# Reading a minibinder's interface with a bacterial ribosomal subunit interface protein

The starting design is a helical minibinder of 94 residues, set against a bacterial ribosomal subunit interface protein.

Target sequence: MAEIKKTKTVKAKKEPVKSLPTNVIAKNLTDWEKKQFTDYLLKKETRIARLVKHFSEDSVLLTASIEKFEKHTAYKVVLKLAIPSETIIADESAHAITKGLDDTTDRLIAQLKKHMDKLKKK

Starting binder: DRAEAAAAFLRRLFELIEERRRPFEDYVAALEAGREPSPGYSPEEAESDAAVHRHLIRLYRRYARSGRLSEEERARYREVLALYELAERLIRAQ

Folding the sequences together gives this model.
């Protein structure tokens, strides 16, 4: 019985809330850049997870993609959040991984909140 | 209804799979033939695509008898299962 609680709090990607199933796709990133992306993404997963906490873990999936373009050192970040009613997509480009994630996450959350407001009115 | 939400989510997962179907199938076919996979599709991408397949299959098995899936949908998800099982076998053999 104690093992179940420890598994729930596993450090891999857990905050105190339910986990958000996440797939990560990285193209043209070094191992260091990929680690930077995945580590920073955990913070964003927590924000998104709170907004979808009323769905079961079986009914949400986040796909986080990042591609580096060597000319001009640019990163394109794409977040796709699949929920039963819709797949919400946001993307942004930036010259830093963390800024790309910040901007894309803010855009996704704005769309997600608007979508959730519509569901509540129904 | 939880079963109705699951059926809708299965459709979303299938859309994600279809979006990447061609490169994933090409990867599996290269492994089956003993050839080098395309340099434009990484093993990490293959692991990610396989994980989406696995997520769909887990959900399909849980809700297959709920009455909320059409026969056409059930057939699609069985094809996803068949491809995933082949892919898993081949990747493990590497």
């Amino acid at each position: 019985m104690a093992e179940i609680k420890k598994t729930k709090t596993v450090k891999a990607k857990k905050e105190p809330v339910k986990s958000l199933p996440t797939n990560v796709i990285a193209k043209n990133l070094t191992d260091w850049e990929k680690k930077q992306f995945t580590d920073y993404l955990l913070k964003k997963e927590t924000r998104i997870a709170r907004l979808v906490k009323h769905f079961s873990e079986d009914s949400v999936l986040l796909t986080a993609s990042i591609e580096k373009f060597e000319k001009h050192t640019a990163y394109k970040v794409v977040l796709k959040l699949a929920i039963p009613s819709e797949t919400i997509i946001a993307d942004e480009s930036a010259h830093a991984i963390t800024k790309g994630l910040d901007d894309t996450t803010d855009r996704l959350i704005a769309q997600l909140k608007k979508h959730m407001d519509k569901l509540k009115k129904k | 209804d939880r079963a109705e939400a699951a059926a809708a989510f299965l459709r979303r997962l299938f859309e994600l799979i279809e979006e990447r179907r061609r490169p994933f199938e090409d990867y599996v076919a290269a492994l089956e033939a003993g050839r080098e996979p395309s340099p434009g599709y990484s093993p990490e991408e293959a692991e990610s695509d396989a994980a989406v397949h696995r997520h769909l299959i887990r959900l399909y098995r849980r809700y297959a008898r709920s009455g909320r899936l059409s026969e056409e949908e059930r057939a699609r998800y069985r094809e996803v299962l068949a491809l995933y099982e082949l892919a898993e076998r081949l990747i493990r053999a590497q």

The binder's first helix lays F9 between two stretches of the target, D58 to L61 and A82 to P84. Its second helix runs past target residues I25, P21 and D58, and salt bridges lie around the edges.

All structures and binding outcomes here come from computation, with nothing measured. Each mutant is compared with the reference, the best design so far, which is initially the starting binder.

## The salt bridges and the patch around F9

Binder E19, in the first helix, forms a salt bridge with target K80. True or false: E19M changes predicted binding very little?

Prediction: False; binding deteriorates sharply. The mutant cannot be placed reliably on the target. Methionine has similar reach but no charge, so the lost pairing is a likely cause.

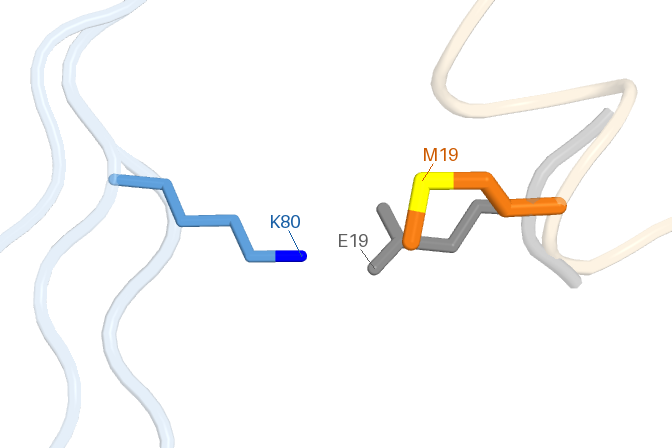
E19M near target K80, laid onto the reference pose, with the old side chain gray, the new one orange and target residues blue. These views use one predicted model apiece and draw its polar contacts as dashes; the discussion ignores those that don't recur across predictions.

E19A removes the same acid, while H55D alters a second-helix histidine resting against target P21. If the reference acquires both, which way would binding move?

Prediction: Far downward, most likely. No dependable pose emerges. Besides the lost bridge, an aspartate near target E57 and D58 could be repelled, though the two effects cannot be separated.

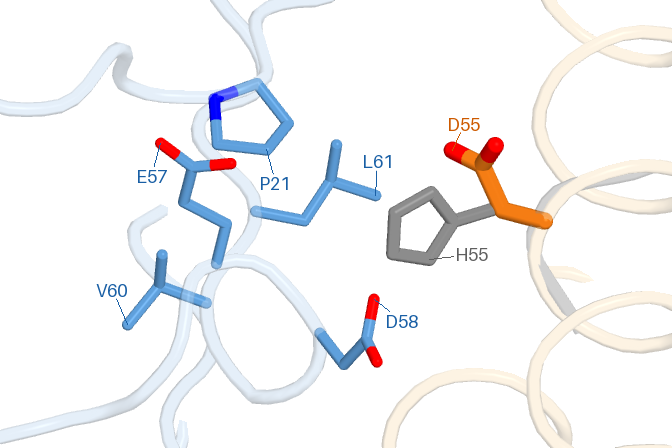
H55D laid onto the reference pose, with target P21, E57, D58, V60 and L61.

Binder F9 nestles among target D58 to L61 and A82 to P84. What impact does F9M have?

Prediction: Binding strength decreases greatly. The binder's position becomes uncertain. Methionine is also hydrophobic, so this patch probably needs the ring's broad, rigid shape too.

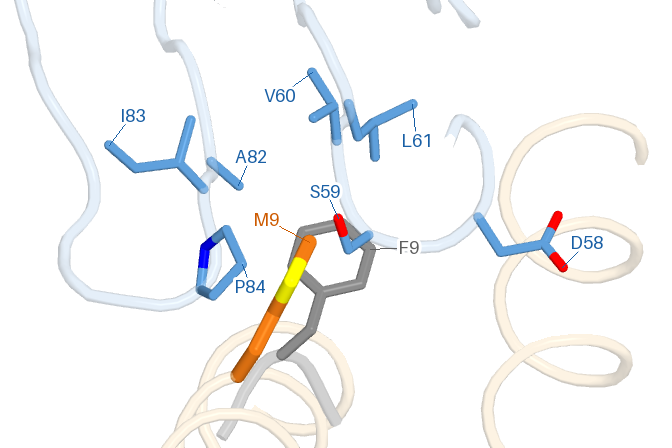
F9M with target D58 to L61 and A82 to P84.

Binder A8 touches target P84, while E44 and R62 pair with target K34 and D58. Following A8K, E44K and R62E, how does the mutant compare?

Prediction: It binds far worse than the reference. Its new contacts are unresolved. Both charge reversals would turn attraction into repulsion, but no single replacement can be blamed.

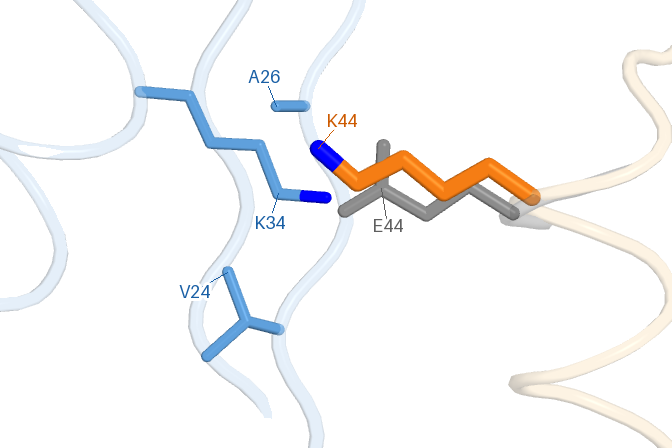
E44K laid onto the reference pose, with target V24, A26 and K34.

F9M returns with E44Q, which neutralizes the partner of target K34, and V52I, which enlarges a side chain touching target L61. Is this mutant stickier?

Prediction: No, much less sticky. It has no trustworthy placement. F9M alone does similar damage, so little can be learned about the other two.

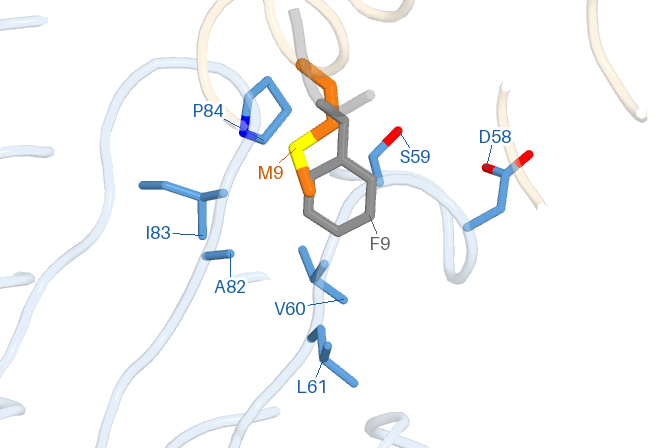
F9M in the triple mutant, with target D58 to L61 and A82 to P84.

A8R lengthens the residue beside target P84, while R35G and S42D alter binder loop positions without lasting target contacts. True or false: together they change predicted binding very little?

Prediction: False; binding deteriorates markedly. No convincing complex forms in the model. Arginine may crowd P84, or the loop replacements may disturb the binder's shape.

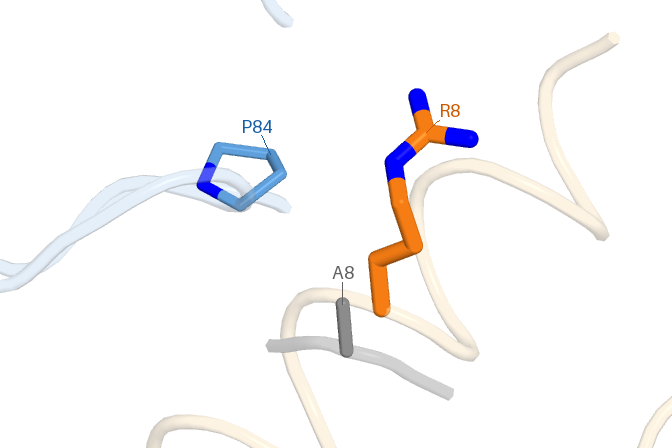
A8R beside target P84.

A8Y and F9Q change neighbors that both touch target P84, and R20Y changes a residue with no regular partner. Where would these three take binding?

Prediction: Steeply downward, most likely. The docking is unreliable. Polar glutamine probably cannot replace the phenyl ring, although the tyrosines may contribute to the loss.

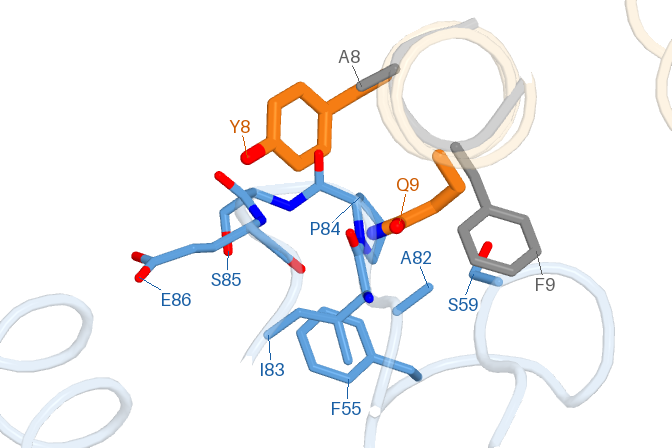
F9Q and A8Y laid onto the reference pose, with target F55, S59 and A82 to E86.

Binder R62 reaches from the second helix to pair with target D58. What is the impact of R62I?

Prediction: Binding strength falls a long way. No pose stands out. Isoleucine lacks both the reach and the charge, suggesting that this salt bridge is an important anchor.

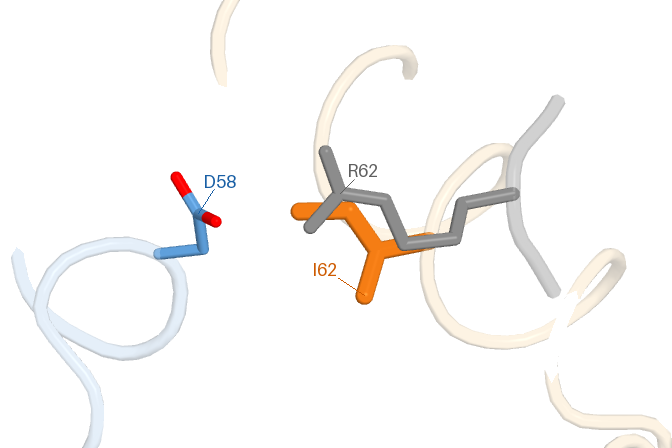
R62I beside target D58.

## The target's strands and their neighboring loops

Binder E19 pairs with target K80, and binder S48 lies against I25 on a target strand. After E19R and S48N, how does the mutant compare?

Prediction: It binds much worse than the reference. Its orientation is unclear. Arginine would face another positive charge, and asparagine may be too large beside I25; either could be responsible.

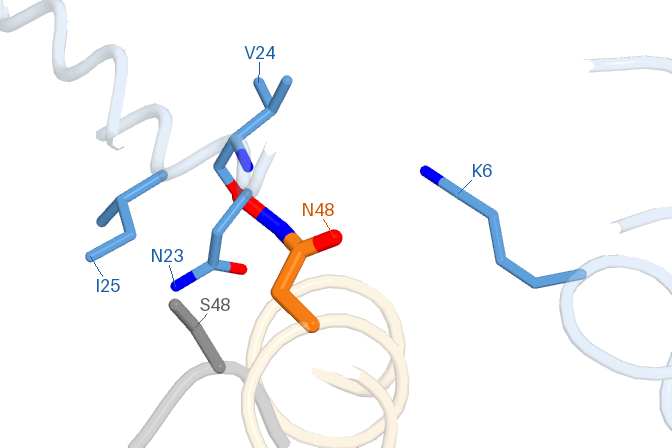
S48N with target K6, N23, V24 and I25.

F9R puts a charge where the ring meets target A82, I83 and their neighbors, while E45K reverses an acid that grazes target I25 and K27. Does the pair make the binder stickier?

Prediction: No, far less sticky. The complex is poorly defined. Burying arginine is probably costly, and the new lysine may repel K27.

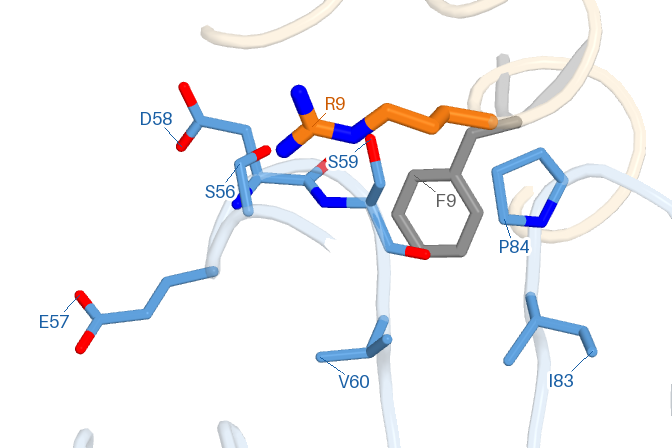
F9R laid onto the reference pose, with target S56 to V60, I83 and P84.

E44D shortens the binder acid that pairs with target K34. True or false: predicted binding hardly changes?

Prediction: False; binding deteriorates. The new aspartate only brushes target I25 and A26, and the bridge is gone. In this pose, reach seems to matter as well as charge.

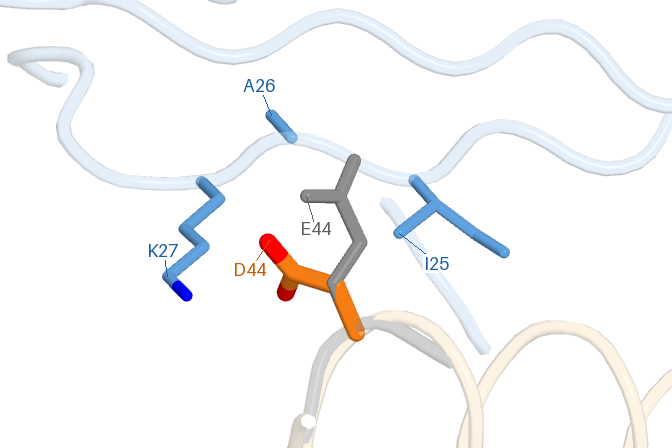
E44D with target I25, A26 and K27, the old binder laid onto the new pose.

Binder E15, in the first helix, makes glancing contact with target T87. Which direction would binding move with E15L?

Prediction: Downward, most likely. The pose becomes uncertain, and so light an original contact does not explain the loss.

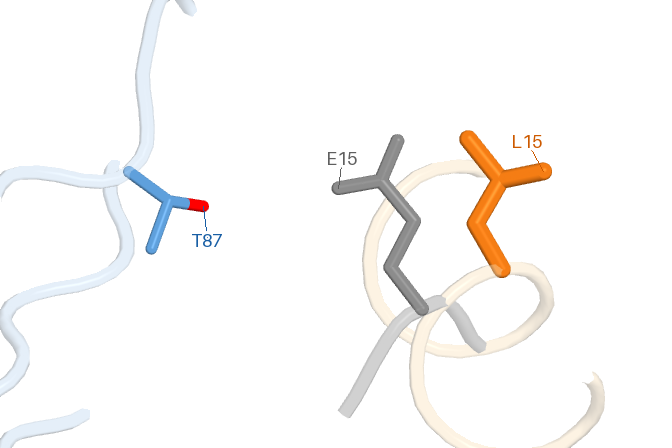
E15L beside target T87.

Binder R12 lies along target S85 and E86, hydrogen bonding to the S85 backbone. What is the impact of R12S together with E15Q, near target T87, and R20V, which has no steady partner?

Prediction: Binding strength decreases severely. No secure placement is found. Serine may leave too much space unfilled, but its effect is mixed with the others.

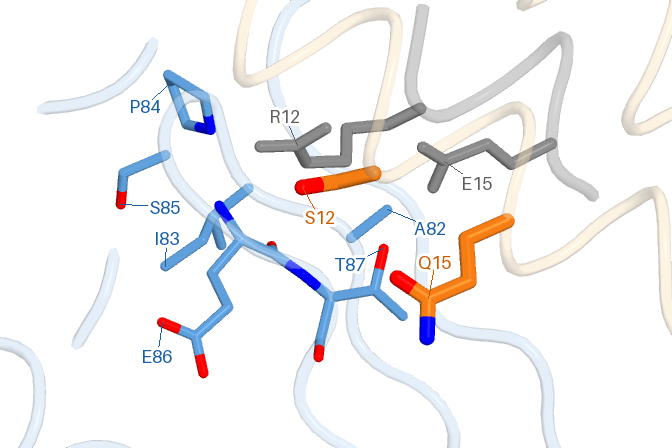
R12S and E15Q with target A82 to T87.

In the second helix, S48 meets target I25 and H55 meets target P21. Following S48A and H55K, how does the mutant compare?

Prediction: It binds far better and becomes the reference. A48 stays against I25, and its backbone hydrogen bonds to target N23. K55 leans on target L61 and hydrogen bonds to the E57 backbone. Alanine plausibly suits hydrophobic I25, and lysine the acidic loop, though neither is tested alone.

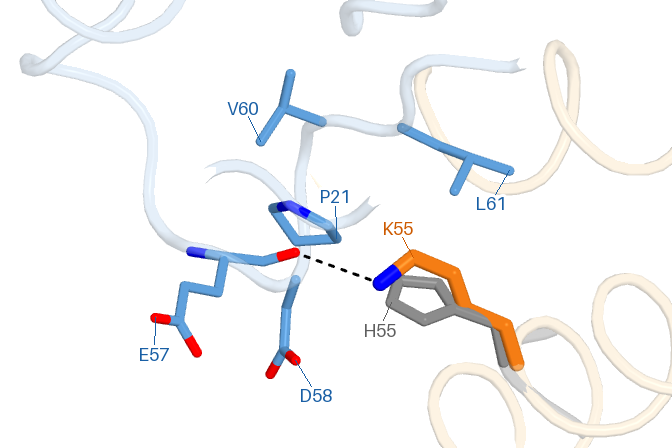
H55K with target P21, E57, D58, V60 and L61.

## The first helix and the loops it faces

In the new reference, binder R12 rests against target P84 and E86. Does R12I make the binder stickier?

Prediction: No, considerably less sticky. The model cannot settle on a pose. Isoleucine's side chain cannot hydrogen bond, which may be a poor match for the exposed target backbone here.

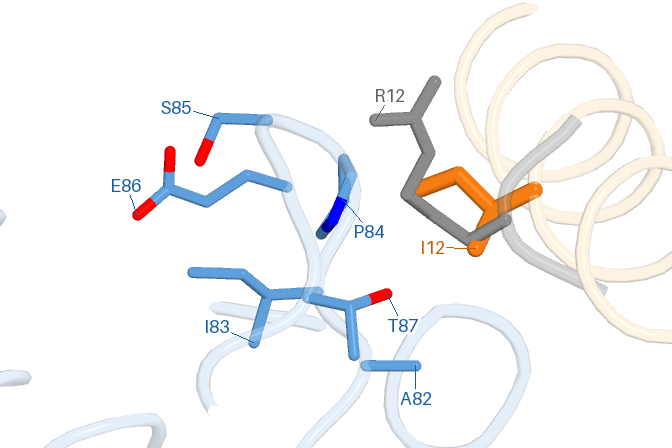
R12I with target A82 to T87.

Binder A5, early in the first helix, just reaches target P84. True or false: A5E leaves predicted binding about the same?

Prediction: False; binding improves, and this mutant becomes the reference. E5 lies against target F55, S59 and P84 and hydrogen bonds to S59. The longer, polar side chain apparently fills unused space, outweighing the loss of binder K55's bond to target E57 and binder L59's packing against target D58.

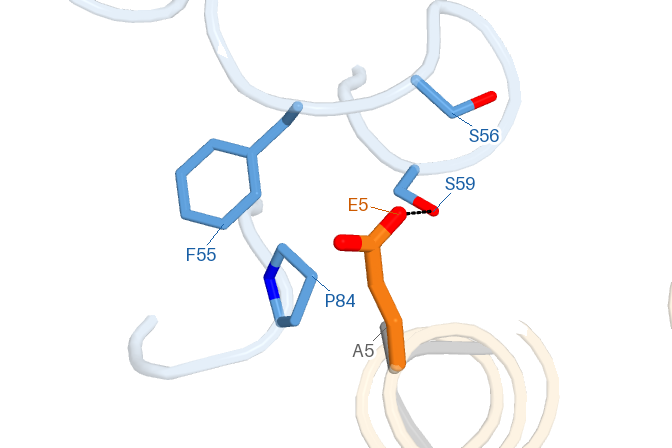
A5E with target F55, S56, S59 and P84.

Binder R12 now hydrogen bonds to the target's P84 backbone and touches E86, binder L59 skims target D58, and E73 in the third helix has no steady contact. With R12T, L59V and E73D, which way would binding move?

Prediction: Upward, most likely, so all three are carried forward. T12 sits against target A82 and hydrogen bonds to the backbone of I83, S85 and E86. V59 fits against D58, while D73 still has no partner. Elsewhere, binder R2 bonds to the target's H54 backbone, binder A8 and target S85 bond backbone to backbone, and binder E45 pairs with target K27.

Threonine offers a hydroxyl that isoleucine lacks and a methyl that serine lacks, which may explain its fit. Its share of the gain is not isolated.

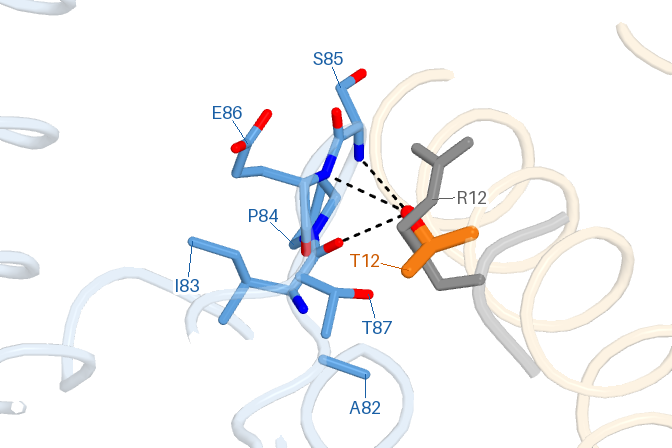
R12T with target A82 to T87.

Binder A6 lightly touches target S59. What impact does A6L have?

Prediction: Binding strength decreases, so alanine stays. L6 only grazes target D58 and S59, while binder R2 loses its bond to H54 and V59 its packing against D58. The added bulk may nudge the binder away from this loop.

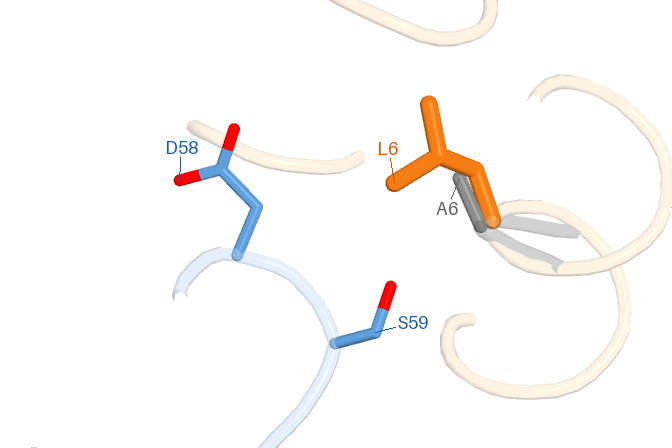
A6L with target D58 and S59.

## The whole interface

The best design carries A5E, R12T, S48A, H55K, L59V and E73D. It has a confidently modelled interface and is predicted to bind far better than the starting binder.

Final binder: DRAEEAAAFLRTLFELIEERRRPFEDYVAALEAGREPSPGYSPEEAEADAAVHRKLIRVYRRYARSGRLSEEDRARYREVLALYELAERLIRAQ

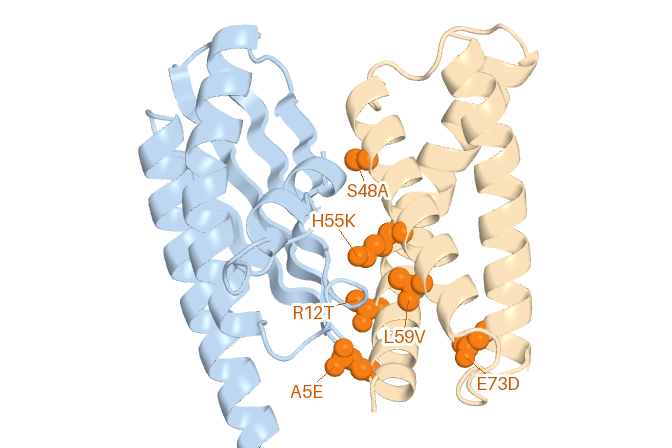
The final complex, with the target pale blue, the binder pale orange and side chains that differ from the start as orange spheres.

The predictions favor phenylalanine at binder position 9, wedged between the target's D58 to V60 and A82 to P84 stretches, with polar side chains nearby. Glutamate at 5 engages target S56 and S59, R2 reaches H54, and threonine at 12 meets the backbone around S85. Alanine remains the preferred choice at 6 and 8.

On the second helix, they favor positive charges facing the target's acidic loop: R62 pairs with D58, and K55 bonds to the E57 and V60 backbone in the final model. Compact A48 and V59 fit against target I25 and D58, and E45 complements target K27. Binder R58 sits near the like-charged target K6, a possible weakness that remains untested.

The predictions argue against replacing the ring at 9, adding bulk at 6, or putting purely hydrophobic side chains at 12, 15 or 62. They also favor keeping glutamate at 19 and 44, although the original salt bridges there are not among the final model's contacts.